A phenylalanine on a loop, offering its ring to any helix that settles alongside, is the landmark of this site on pyridoxamine 5'-phosphate oxidase from Alcaligenaceae. The structures and outcomes that follow are all computed, and none rests on a binding measurement.

The target: MSEQSELLKHLQQLLRSKRSASFATLTNQGEPFVSMVPFAIDTQHAHFVIHISEFAAHTRYLLQRPTASLMLCTSEEEDKPVHDLSRVTFQVNAIAQERGTTSWAYYRDVYLNRFPDVEFMTHFKDFNFFALEITRIRQVAGFGAAKTLDVSEVQSLIKTL

The starting design, a 63-residue minibinder: MTPRKRRALGHVRRILAFHEIEAEVSDEVVEEFAAAPDAEDYNALFVEIHNETGEEVRRALRS

This is the structural model for those sequences.
Amino acid sequence: MSEQSELLKHLQQLLRSKRSASFATLTNQGEPFVSMVPFAIDTQHAHFVIHISEFAAHTRYLLQRPTASLMLCTSEEEDKPVHDLSRVTFQVNAIAQERGTTSWAYYRDVYLNRFPDVEFMTHFKDFNFFALEITRIRQVAGFGAAKTLDVSEVQSLIKTL
Amino acid sequence: MTPRKRRALGHVRRILAFHEIEAEVSDEVVEEFAAAPDAEDYNALFVEIHNETGEEVRRALRS
Repeated sequence: MSEQSELLKHLQQLLRSKRSASFATLTNQGEPFVSMVPFAIDTQHAHFVIHISEFAAHTRYLLQRPTASLMLCTSEEEDKPVHDLSRVTFQVNAIAQERGTTSWAYYRDVYLNRFPDVEFMTHFKDFNFFALEITRIRQVAGFGAAKTLDVSEVQSLIKTL
Repeated sequence: MTPRKRRALGHVRRILAFHEIEAEVSDEVVEEFAAAPDAEDYNALFVEIHNETGEEVRRALRS
């Protein structure tokens, strides 16, 4: 199995097992701000989907500057060195979904496929869906393998999930 | 305030905290809902209280 095929398999495992990510946005001053978001995966368009409140700071930051990042990392384990932890960072552009549109209804369904128990939250008037379009991927597979992945190959992988 | 309404307000506060929203929610907002139907479906009650709380939060953030 090629090194690239091994990296994509590892990425697939992360995307299937992790349902939350570190989420980085830019403040009005251009400074980094990190928060946490649950996310779902749109396998038709290879987007991430988040459901966040208009009252949250990261939402205001996204509306002013739609550039953000998501980072997924494997859990720390007692018998595993922290420097071997596998992780991936996605650079993304956020696309707000307007309530009452076909696109909003589509992303609602994608989100509820991953989080079926939170249907009631879709009735919260302050919450909106954002689609996150991937622009760059940096993966560290744990064994000294660090690579910027090809966006189209990662998109093809996501469409098979 | 009924136990169901108190529980629902507690859940609204947890949602706000989880999403890192800095807002205080007064017990008066929940008392204003005292005349609201005590819905048999807890989720419907929760949504009503959350959305009314959101109006208070929006007003507080504007001032």

That ring is the target's F55. The site also holds the target's F120, F124 and F127, and a strand carrying M36 and P38. The binder meets them with its first helix, the following loop and its third helix. Each trial edits the best design so far and is compared with it.

In the first trial, do F to Y at position 18, N to D at position 51 and R to K at position 58 do anything to binding at all?

Prediction: Yes, they weaken it greatly. Before, the binder's F18 rests on target M36 and P38, its N51 hydrogen-bonds to the backbone of target H123 and K125, and its R58 pairs with target E54. The variant cannot be placed reliably. Aspartate lacks asparagine's hydrogen-bond donor, which may matter, but no edit is tested alone.

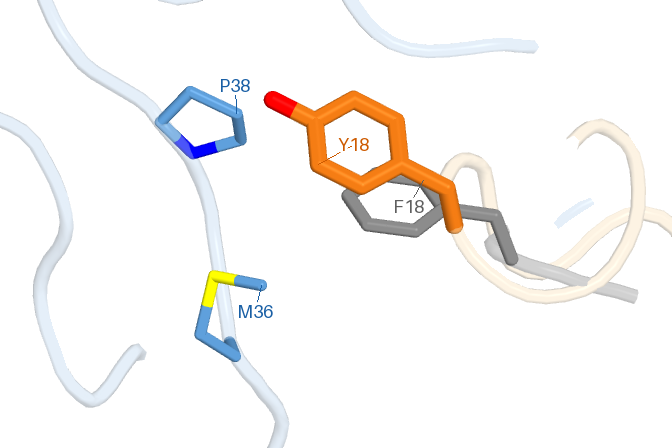
F to Y at position 18 beside M36 and P38, with the old side chain gray, the new one orange and target residues blue. The close-ups each come from a single predicted structure, whose polar contacts are dashed; a bond that most other predictions lack is treated as absent in the text.

Suppose we have F to W at position 46, V to Y at position 47 and L to F at position 61. Does the binder become poorer?

Prediction: Yes, much poorer. The binder's F46 and V47 lie against target F120 and F124, and its L61 against target F55. All three replacements are larger and may crowd these surfaces, though no dependable pose emerges to show it.

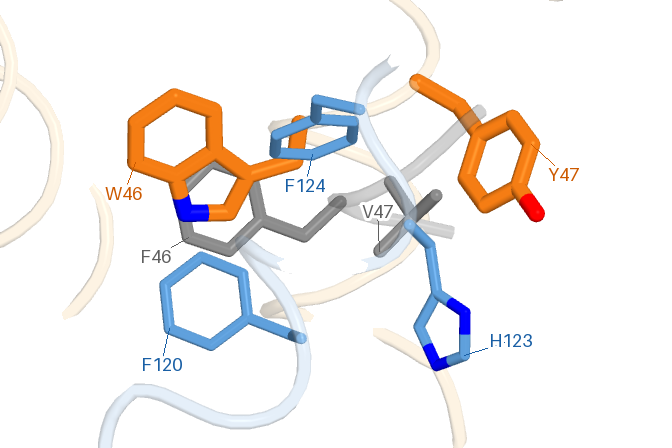
V to Y at position 47 and F to W at position 46, with target F120, H123 and F124.

Is the variant with I to P at position 21 a stronger binder?

Prediction: No, it is far weaker. The binder's I21 reaches from its loop to target F55 and A56, and with proline the docking becomes uncertain. Proline has less reach and restricts the backbone, and either could be responsible.

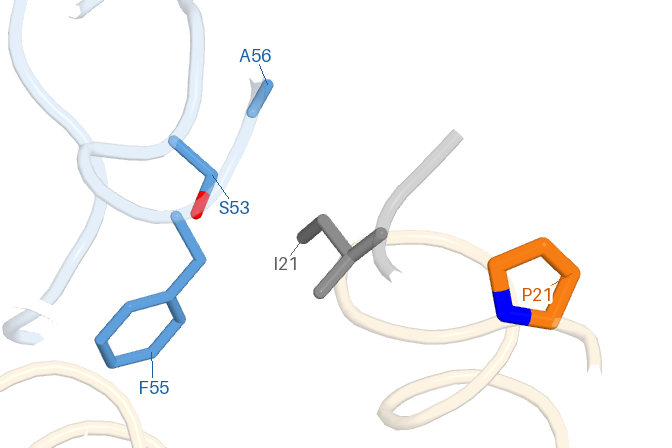
I to P at position 21, with target S53, F55 and A56.

Would I to E at position 21 make a stronger or a weaker candidate?

Prediction: Much weaker, it seems. Again there is no trustworthy pose, this time with a charge replacing the hydrocarbon that meets target F55 and A56. The two variants together suggest that this position needs a nonpolar side chain with isoleucine's reach.

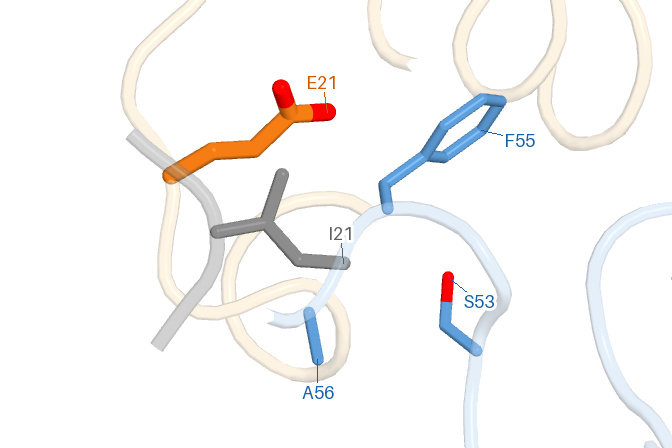
I to E at position 21, with target S53, F55 and A56.

Do H to R at position 11 and G to A at position 54 affect binding?

Prediction: Yes, they strengthen it, and both are carried forward. The binder's H11 has no lasting contact, whereas R11 reaches target F120. Its G54 only grazes target F55, while A54 sits against target D126. Nearby, binder I21 trades target F55 for S53 and F127, and binder I15 trades M121 and F127 for F120. Alanine may also steady the third helix, but the credit cannot be divided.

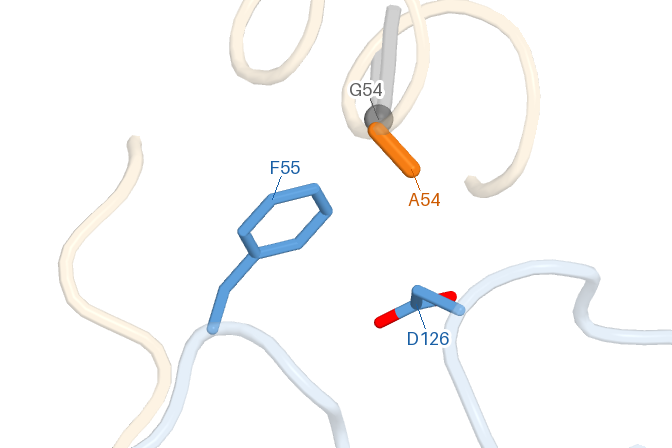
G to A at position 54, with target F55 and D126.

Suppose we introduce H to F at position 19, V to A at position 47 and N to S at position 51. Is the binder poorer?

Prediction: Yes, by a wide margin. The binder's H19 touches target M121 and F127, and its V47 touches target F120, H123 and F124. The variant finds no settled position. Alanine may leave a gap, and serine may fall short of the target backbone that binder N51 bonds to.

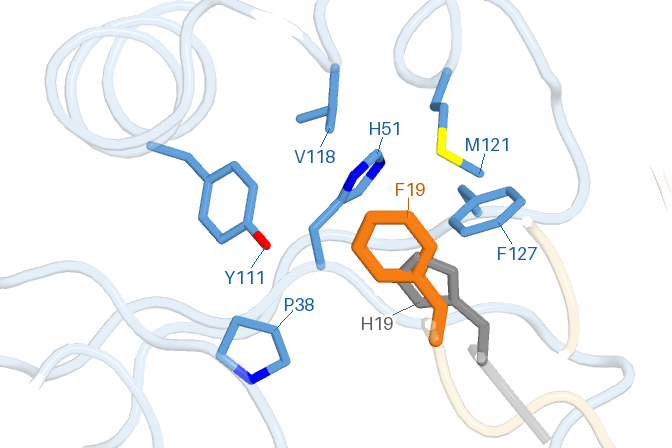
H to F at position 19, with target residues including P38, M121 and F127.

Do E to K at position 20, N to F at position 51 and L to M at position 61 give a stronger binder?

Prediction: No, a far weaker one. The binder's E20 brushes the target around M36 and F55, and its L61 leans on F55. Phenylalanine cannot make the side-chain hydrogen bonds of binder N51, a plausible cause, but the modelled complex is too uncertain to tell.

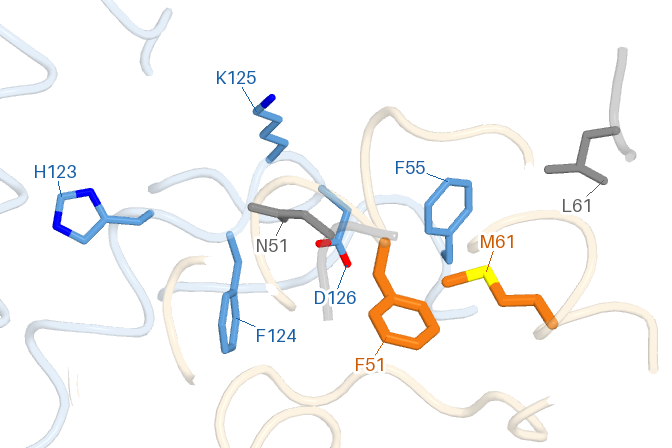
N to F at position 51 and L to M at position 61, with target F55 and H123 to D126.

Would E to A at position 24, E to P at position 40 and H to L at position 50 make a stronger or a weaker candidate?

Prediction: Stronger, it seems, and all three stay. Binder positions 24 and 40 make no lasting target contact either way. Binder L50 gives up histidine's hydrogen bond to target D126 but stays against F124, a ring that should suit leucine. The first helix also adjusts: binder F18 gains target V37 and binder H19 trades M121 for P38, while binder R11 leaves F120.

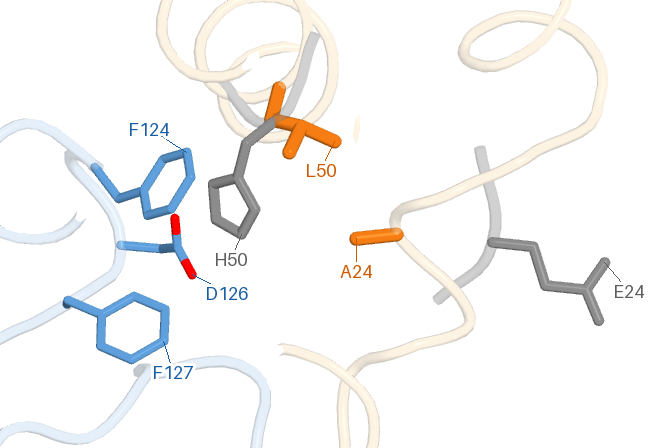
H to L at position 50 and E to A at position 24, with target F124, D126 and F127.

Do F to M at position 18 and H to W at position 19 change binding?

Prediction: Yes, they weaken it sharply. The binder's F18 covers target M36, V37 and P38, and its H19 touches target P38 and F127. No reliable arrangement survives. Methionine loses the flat ring, and tryptophan may be too large for its space.

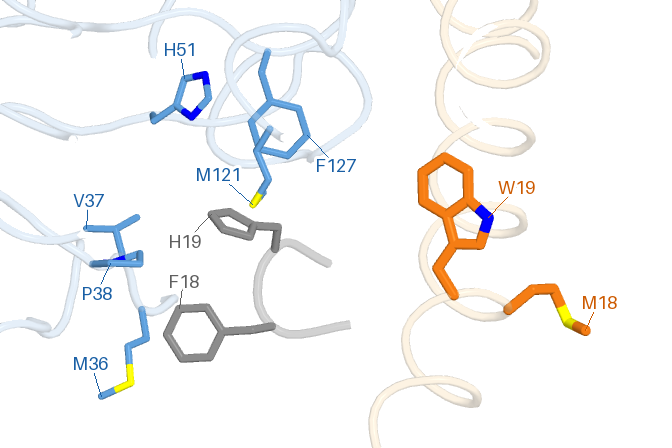
F to M at position 18 and H to W at position 19, with target residues including M36, P38 and F127.

Suppose E to R at position 31, A to V at position 39 and E to R at position 52 are present. Does the binder become poorer?

Prediction: No, it becomes better, and the edits are kept. None of these positions holds a target contact before or after. Elsewhere, binder H19 regains target M121, binder V25 meets F55, and binder F46 settles on F120. The effect looks indirect, perhaps through overall charge or the binder's fold.

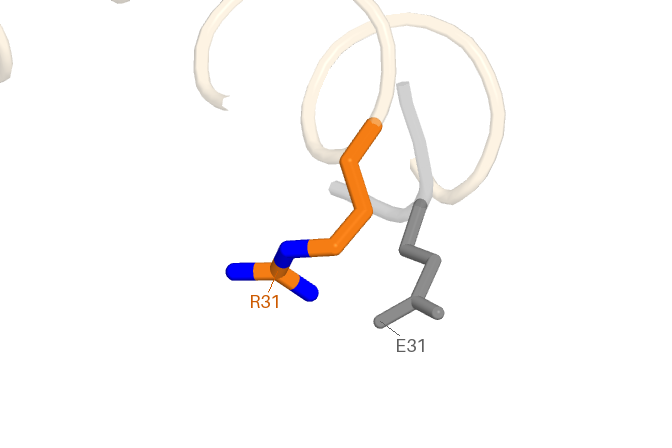
E to R at position 31, with no target residue near enough to draw.

Is the variant with A to G at position 36, L to H at position 45 and I to L at position 49 a stronger binder?

Prediction: No, it binds about as well, and the best design so far stands. Neither the old nor the new side chains engage the target steadily, which fits the neutral result.

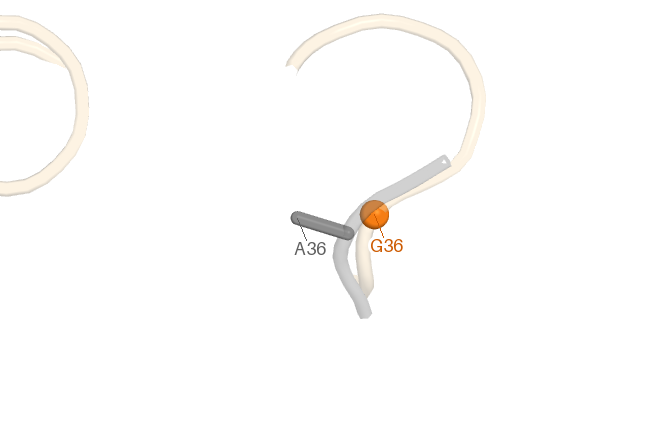
A to G at position 36, with no target residue close enough to show.

Would H to M at position 19, F to M at position 46 and V to D at position 57 make a stronger or a weaker candidate?

Prediction: Far weaker, it seems. Binder M19 keeps target P38 and F127 but swaps M121 for I52. Binder M46 merely skims target F124, where phenylalanine covers both F120 and F124. Target F55 loses binder positions 57 and 25. Thinner nonpolar cover on these rings probably explains the drop.

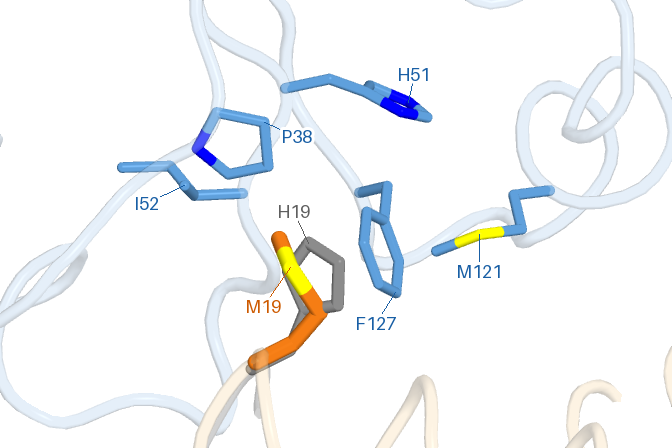
H to M at position 19, with target P38, H51, I52, M121 and F127.

Do H to Y at position 19, D to E at position 27 and N to L at position 43 do anything to binding?

Prediction: Yes, they weaken it. Binder Y19 trades target M121 for I52 and hydrogen-bonds to the backbone of target H51. Binder position 43 stays on target F120, and position 27 stays clear. However, binder F46 loses target F120 and F124, and binder V25 loses F55. The new contacts apparently do not repay the lost packing.

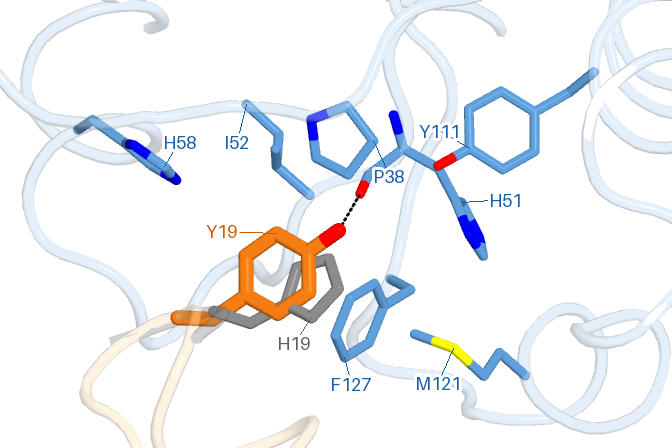
H to Y at position 19, with target residues including P38, H51, I52 and F127.

Suppose L to R at position 61 is the only edit. Is the binder poorer?

Prediction: No, it is better, and the edit is carried forward. By now the binder's L61 has no steady hold on the target, and R61 only brushes target F55. So faint a contact hardly explains the gain, though arginine may suit an exposed position better than leucine.

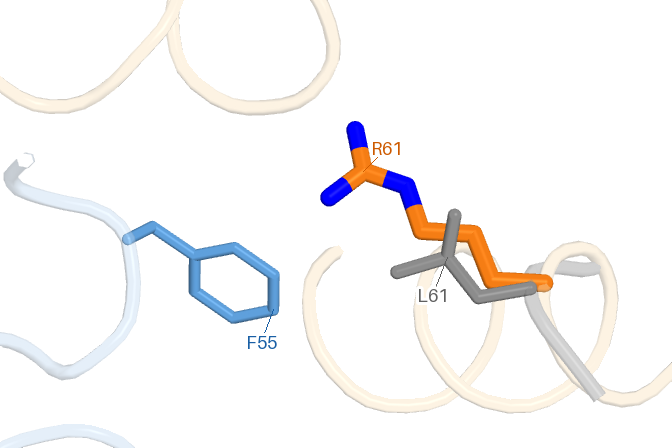
L to R at position 61, with target F55.

Do E to A at position 22, V to Y at position 25 and N to W at position 51 give a stronger binder?

Prediction: No, a much weaker one. The binder's E22 lies against target F55, shares a backbone hydrogen bond with it and forms a salt bridge with target R60. Alanine keeps none of this. Binder Y25 stays on F55, and binder W51 still touches target K125 but lacks asparagine's bonds to the backbone. The lost polar anchors are the likely cost.

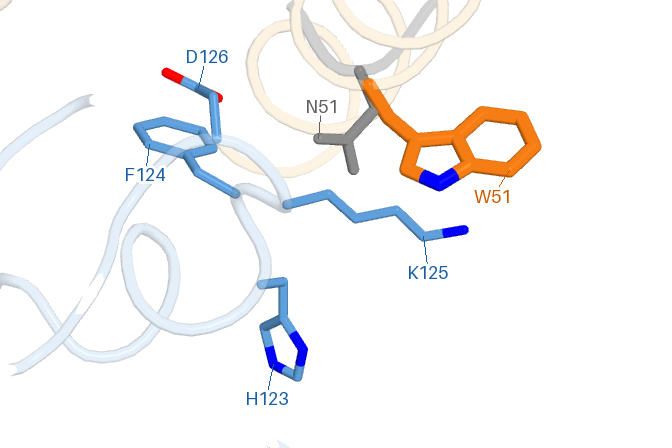
N to W at position 51, with target H123, F124, K125 and D126.

Would E to K at position 20, E to W at position 22 and N to Q at position 43 make a stronger or a weaker candidate?

Prediction: Considerably weaker, it seems. Binder K20 drops glutamate's light contacts, while binder Q43 stays on target F120. Binder W22 still touches target F55 but loses the backbone bond and the salt bridge. Binder R61 now sits near target R60, where like charges may repel.

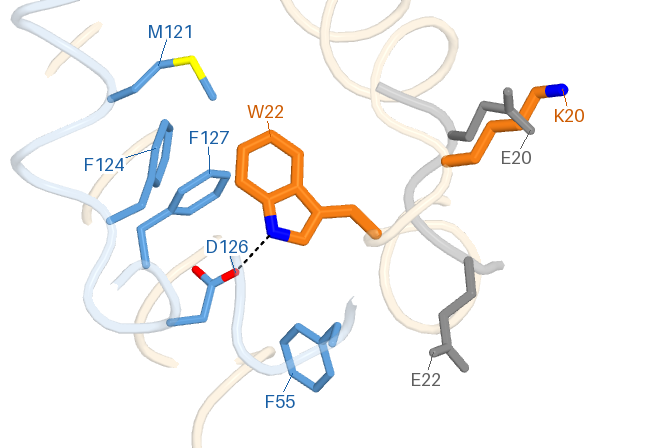
E to W at position 22 and E to K at position 20, with target residues including F55, F124 and F127.

The best design overall comes from the trial of L to R at position 61 and includes the edits kept earlier. It is predicted to bind far better than the start, with a confidently modelled interface.

Its sequence: MTPRKRRALGRVRRILAFHEIEAAVSDEVVREFAAAPDVPDYNALFVEILNRTAEEVRRARRS

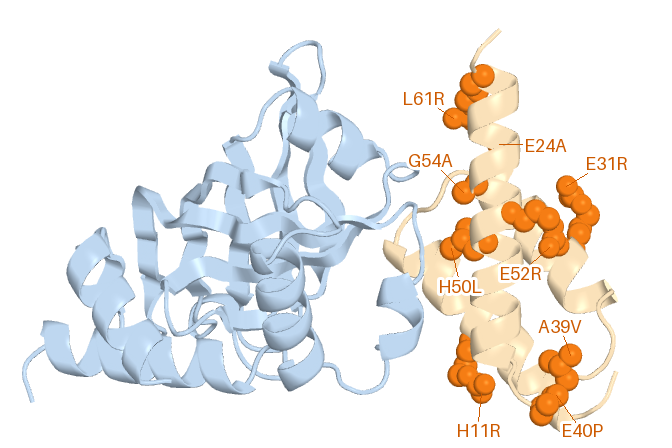
The whole final complex, with the target pale blue, the binder pale orange and side chains that differ from the start as orange spheres.

What does this target want? The predictions favor nonpolar cover for its rings: binder F46, V47 and L50 on target F124, the first two also on F120, and binder V25, A54 and V57 around target F55. They favor binder F18 over target M36 to P38, a compact H19 among target P38, M121 and F127, and isoleucine at binder position 21.

The favored polar anchors are binder N51 on the backbone of target H123 and K125, binder E22 paired with target R60, and binder R58 paired with target E54. Arginine is preferred to leucine at binder position 61.

The predictions argue most directly against proline or glutamate at binder position 21. Replacing binder F18, H19, E22, F46, V47 or N51 also looks unwise, although those edits are only ever tried in combination.